Q: How does a small protein cover a greasy patch while satisfying the polar groups around its rim? That is the problem at this site on a DUF4864 domain-containing protein from Roseobacteraceae.

The target's sequence is: MFKALITATVLGLAPLTALGNEMTDVISDQLQAFQRRDVGAAWEYASPMIQGQFVDPRSFAHIVEQGYGPIWNNATVRFGMNMVQDGRVIQTVIVTDQTGQTQGYEYDMIETDAGWKVNGVRPIDVADVAV

The starting 66-residue minibinder is: SDVREDVVRIFEGMLDRMGLSPEDAARLRREFRRRLAVRKTKQAMYQLLFEMPREMYDTKQRRLRQ

This is the structural model for those sequences.
Amino acid sequence: MFKALITATVLGLAPLTALGNEMTDVISDQLQAFQRRDVGAAWEYASPMIQGQFVDPRSFAHIVEQGYGPIWNNATVRFGMNMVQDGRVIQTVIVTDQTGQTQGYEYDMIETDAGWKVNGVRPIDVADVAV
Amino acid sequence: SDVREDVVRIFEGMLDRMGLSPEDAARLRREFRRRLAVRKTKQAMYQLLFEMPREMYDTKQRRLRQ
């Protein structure tokens, strides 16, 4: 147990390696929100573009449940390589669902003033996830 | 049947909220329907709703820059 009494008024003190962890933490945190059926929390990780198109958390969750069953029922995630493409990041992952079956995805990630956000998800073959 | 109608209804709502010109909306609607027509599973049909947002957003941003 350690207690950090850090009252640092600080922007810009985060190390560069923490930025990469912040992005994959967002993906993990959204997946965990789906595990506990907290669609409001999952919604908050969706980008402004996604939120503008789906209107509200329940509409968003409906489409995730119907189109992305392995994400909706996820148990674990493994992160593959990522690529920067025209100012956005494509993060590859392998999701294992609660039955033990796997599905590969590309997560289209953008950084906003409110942190990293999920801007799209595309299924890919698990074999295409370079680990 | 009911899946395709649901997906179309959701897409039309998205398109309406974008406030695009009639020409851009018609083009995106044709492209969406073309992509939807070849999809055979419920999952693939709902996935289209997450694939189109980039193209819709880029269309809007291009117009705003002009």

A: It begins with two helices against the site. On binder helix 3, F50 sits among the target's I50, F54, F60, I63, V64 and Y68, while helix 1 reaches the target's Q53, H62 and I63. All structures and outcomes here are computed, with no experimental check.

Q: Is Q43H/F50W bad news for predicted binding?

A: Yes, it suffers badly, so the starting design remains the incumbent, the best so far. Binder Q43 only grazes the target, whereas F50 lies in its hydrophobic patch. Tryptophan may be too bulky there, but the variant cannot be placed reliably, and neither edit is isolated.

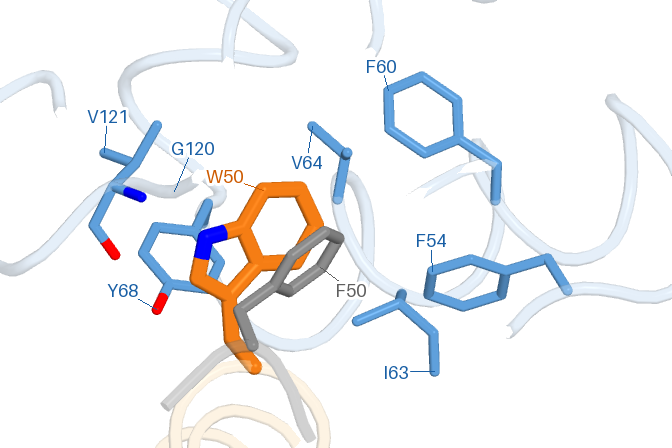
F50W is shown near target F54, F60, I63 and Y68, with the old side chain gray, the new orange and target residues blue. The close-ups each come from a single predicted structure, whose polar contacts are dashed; the text follows the consensus of the predictions, so the two can differ.

Q: Would you expect R54L/D58E to loosen the binder's hold?

A: No, the predicted hold tightens, and both edits enter the incumbent. On helix 3, R54 pairs with target D108 but lies near the like-charged target R88. Leucine instead rests against D108, while binder E58 gains a salt bridge to R88, despite nearing D108 itself. Either edit could help.

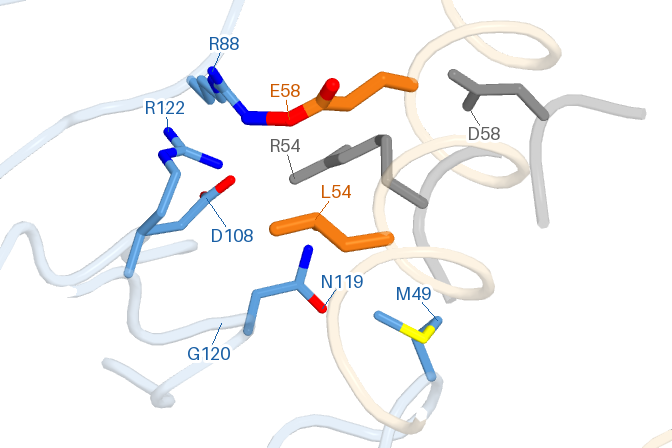
R54L/D58E is shown with target M49, R88, D108 and N119.

Q: What is the expected affinity change for D6S/R17Y?

A: A large decrease. On helix 1, serine loses aspartate's hydrogen bond to target H62. Tyrosine gives up arginine's bond to the backbone of target G52 and lies against target P48, M49 and G52. Binder K42 also releases target Q66, so lost polar anchors may explain it.

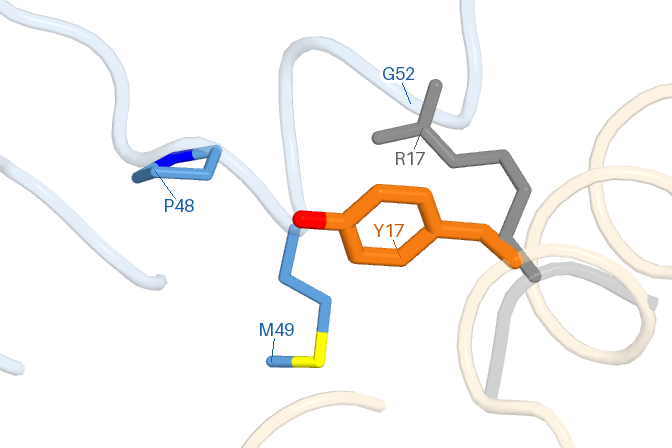
R17Y is shown by target P48, M49 and G52, with the old binder overlaid on the new pose.

Q: Does Q47I/F50K spell trouble for binding?

A: Yes, predicted binding falls sharply. Binder Q47 hydrogen-bonds to the backbone of target G67, which isoleucine's side chain cannot do, and lysine would bring charge into the hydrophobic patch. Both explanations are inferences, since no dependable arrangement emerges.

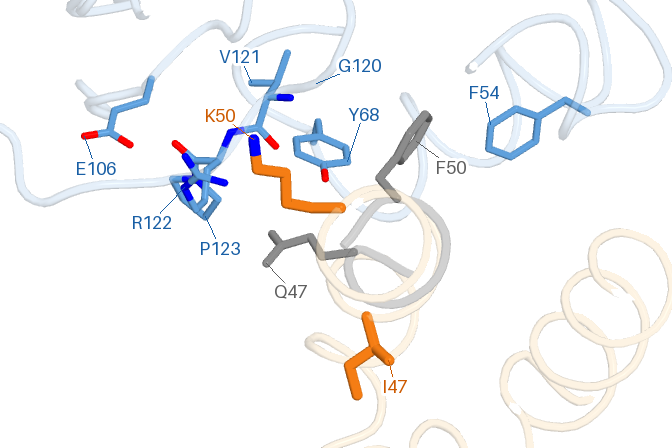
Q47I/F50K is overlaid on the earlier design's pose near target F54, Y68 and P123.

Q: Should S21N/E58D weaken the grip?

A: Yes, the modelled grip weakens. Binder loop position 21 has no lasting target contact either way. At binder position 58, aspartate loses the salt bridge to target R88, plausibly because it is one carbon shorter.

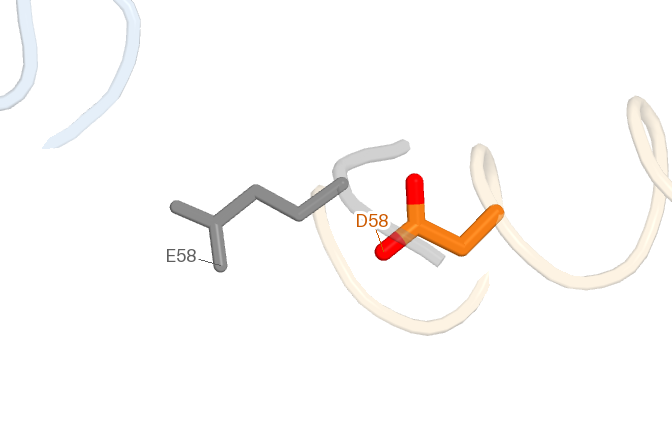
E58D is shown with the old binder overlaid on the new pose and no target residue close enough to draw.

Q: How is affinity expected to move with Q43A?

A: It increases, and the incumbent takes on A43. Both side chains sit against target G67 from helix 3, so the contacts don't explain the gain. Alanine's small size or liking for helices may contribute.

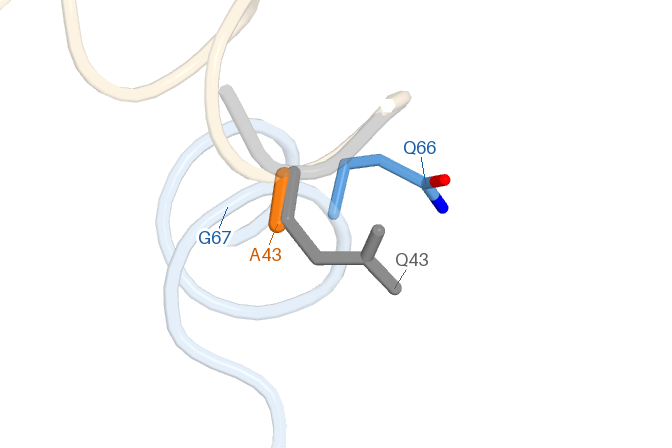
Q43A is shown beside target Q66 and G67.

Q: Real talk, is E58V bad news for binding?

A: Yes, predicted binding suffers greatly. Valine loses glutamate's packing and salt bridge with target R88, and binder Y57 and R65 lose touch with target N119 and D86, respectively. Alongside the aspartate result, this suggests that both reach and charge matter in this incumbent.

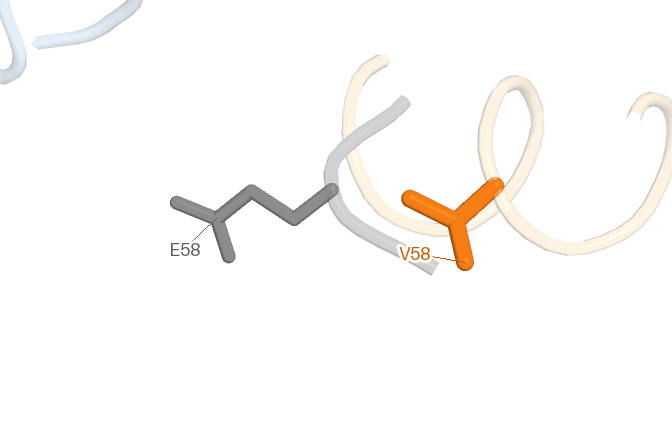
E58V is shown with the old binder superimposed on the new pose and no target residue within drawing range.

Q: Would you expect R17H to loosen the hold?

A: Yes, the predicted hold loosens a lot. Arginine bonds to the backbone of target Q53 and leans on target V55, while histidine bonds to target G52's backbone and leans on Q53. Binder positions 54, 57 and 58 also lose contacts, suggesting a shift that spreads to helix 3.

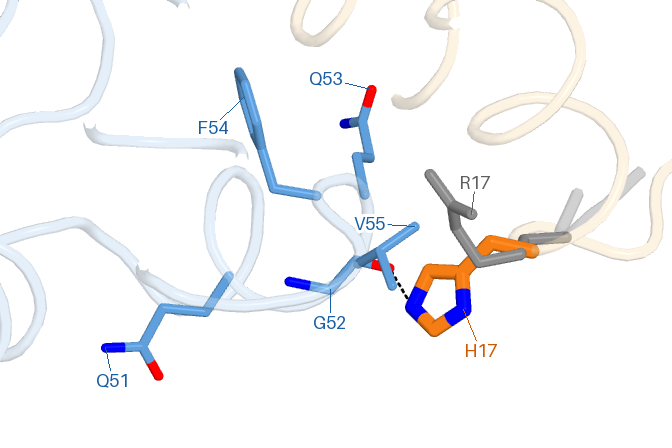
R17H is shown with target G52, Q53 and V55.

Q: What affinity change is predicted for L54Y?

A: A large decrease. Leucine touches target D108 and N119, while tyrosine reaches target M49, R88 and D108 and hydrogen-bonds to R88. However, binder E58 stops packing against R88, and binder Y57 leaves N119. The larger ring may gain its contacts at its neighbours' expense.

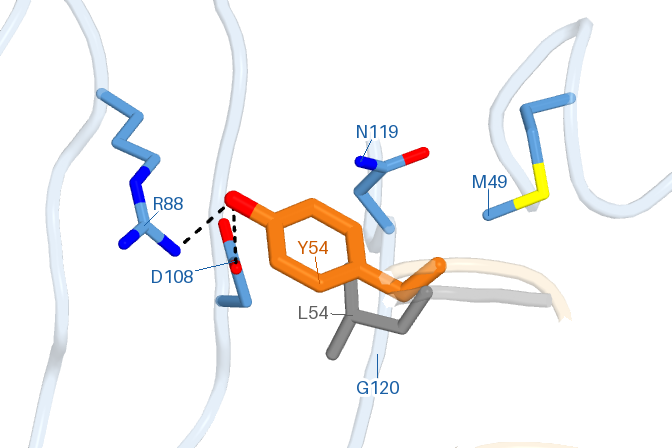
L54Y is shown among target M49, R88, D108 and N119.

Q: Is M18N/P53A bad for binding?

A: No, predicted binding rises, making this the incumbent. On helix 1, asparagine turns a glancing contact with target Q53 into a hydrogen bond. On helix 3, proline only brushes target M49 and Q53, whereas alanine settles against target Q53 and F54 and may steady the helix. Either edit could be responsible, and the gain comes despite binder L54, Y57 and E58 losing their packing against target D108, N119 and R88.

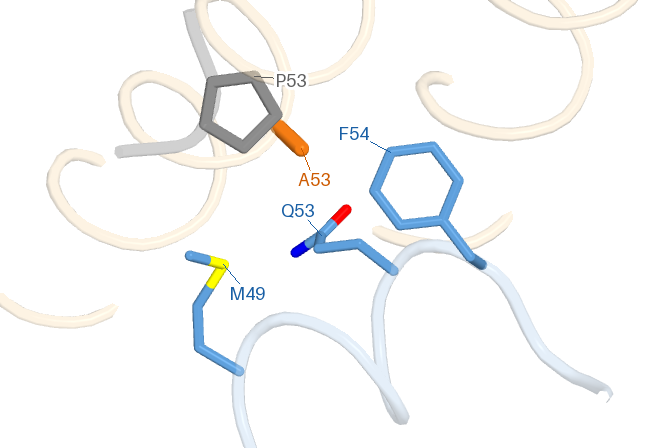
P53A is shown beside target M49, Q53 and F54.

Q: Would Y57F slacken the hold?

A: No, the modelled hold is about the same, and the incumbent keeps Y57. Either ring on helix 3 rests on target M49, so the hydroxyl seems dispensable.

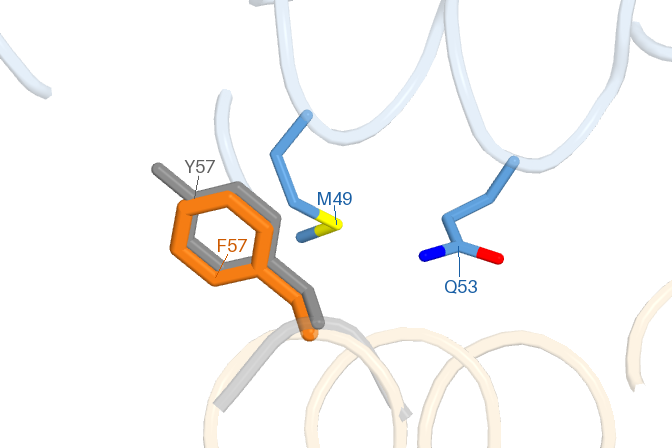
Y57F is shown with target M49 and Q53.

Q: What is the expected affinity change for D6R/F50Y?

A: None to speak of, so neither edit is kept. Arginine loses the bond to target H62, but binder Y46 picks one up, perhaps compensating. Tyrosine keeps target I50 and adds target G120, while losing phenylalanine's other partners.

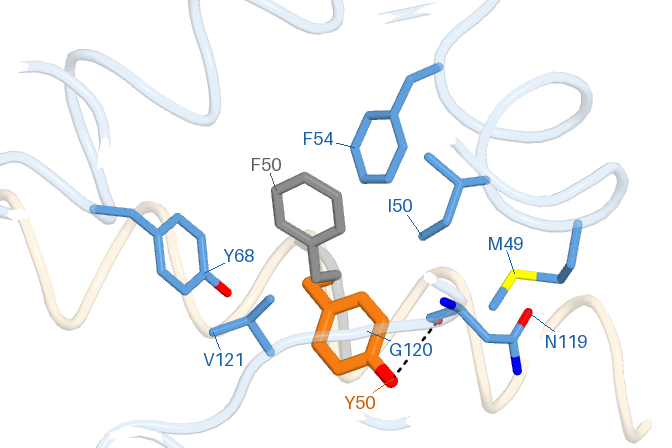
F50Y is shown near target I50, F54, Y68 and G120.

Q: Is L49Y/F50Q bad news for binding?

A: Yes, predicted binding drops steeply. Binder L49 and F50 both cover target I63 in the incumbent. Enlarging one and making the other polar may spoil that fit, but the variant's placement is too uncertain to tell.

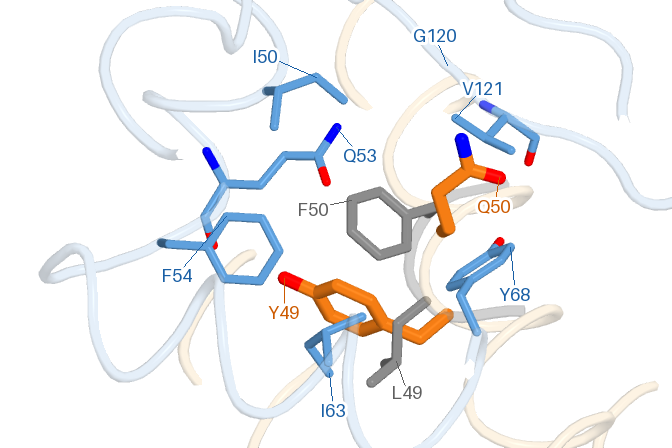
L49Y/F50Q is shown with target I50, F54, I63 and Y68.

Q: Would you expect Q47E/L54I to weaken the grip?

A: Yes, the predicted grip weakens. Glutamate stays against target Y68 and P123 but cannot donate glutamine's hydrogen bond to target G67. Isoleucine only skims target M49, where leucine now sits. Either loss could matter.

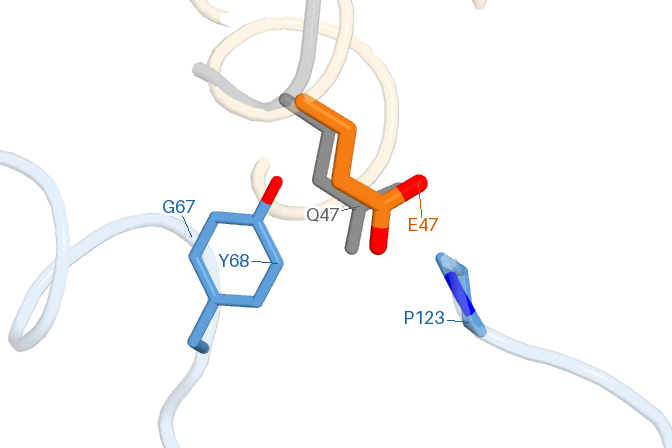
Q47E is shown beside target G67, Y68 and P123.

Q: What should D16E do to affinity?

A: Next to nothing is predicted, and the incumbent stands. Neither acid at this helix 1 position makes lasting contact with the target.

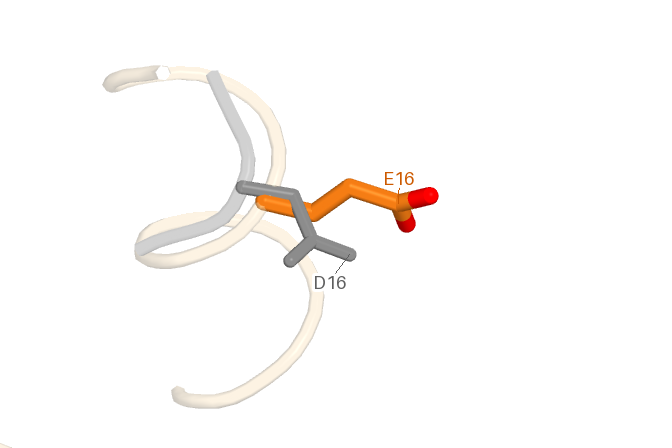
D16E is shown with no target residue near enough to draw.

Q: Does I10N/R17N hurt binding?

A: No, the prediction is neutral, and the incumbent is unchanged. Binder position 10 still touches target I63. Binder N17 gives up arginine's contacts with target Q53 and V55 but bonds to target F54's backbone, which may be an adequate substitute.

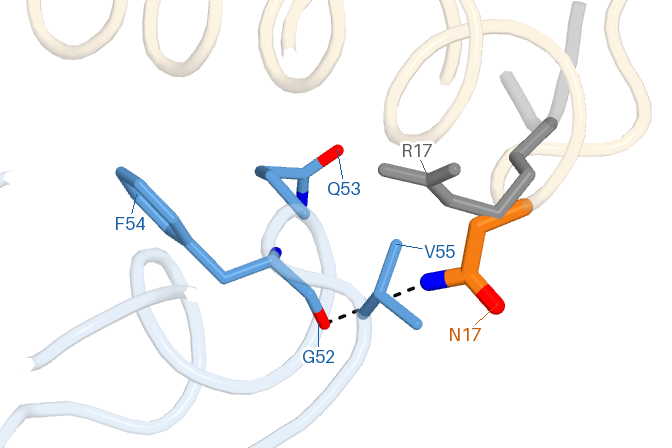
R17N is shown with target G52, Q53, F54 and V55.

Q: Would you expect Q47K/Y57L to loosen the hold?

A: Yes, the computed hold is far looser. Lysine loses the bond to target G67 and the contact with target P123, while leucine, like tyrosine, touches target M49. Binder D6 and K42 also lose their hydrogen bonds. The contacts point toward the lysine, though it isn't isolated.

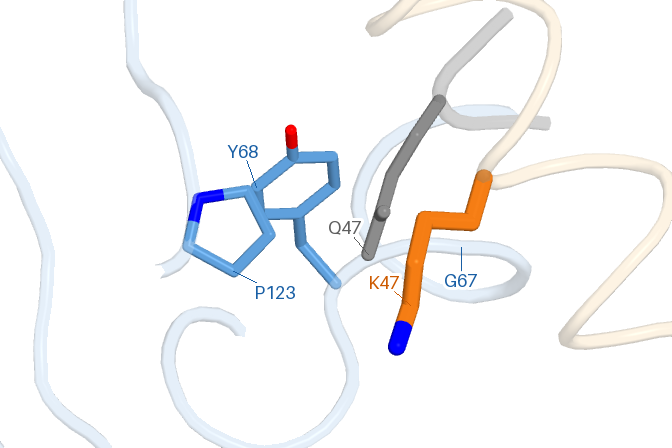
Q47K is shown near target G67, Y68 and P123.

Q: Which design comes out best overall?

A: The one carrying M18N/Q43A/P53A/R54L/D58E, predicted to bind far better than the start.

Its sequence is: SDVREDVVRIFEGMLDRNGLSPEDAARLRREFRRRLAVRKTKAAMYQLLFEMALEMYETKQRRLRQ

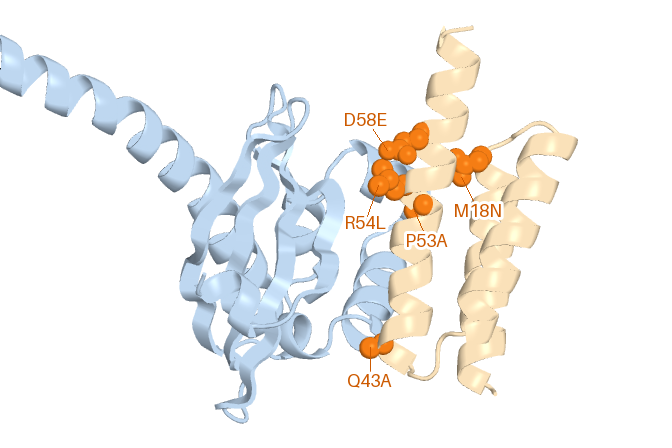
The whole final complex is shown with the target pale blue, the binder pale orange and side chains that differ from the start as orange spheres.

Q: So what does this target want from a binder?

A: The predictions favor a hydrophobic centre, with binder F50 in the target's aromatic patch, Y46 and L49 on target I63, and L54 and an aromatic residue 57 on target M49. At binder position 50, tyrosine is tolerated, while tryptophan, lysine and glutamine all appear in much poorer variants, though each comes with a second edit.

Around the rim, they favor hydrogen-bond donors, with binder Q47 and R17 addressing the target's backbone and N18 addressing target Q53. Alanine suits binder positions 43 and 53, although the latter shares its gain with N18. Glutamate at binder position 58 looks useful when it reaches target R88, but it is not a steady part of the final interface.

On the binder, the predictions argue against histidine at 17 and tyrosine at 54 and, less cleanly, against tyrosine at 17 or replacing glutamine at 47.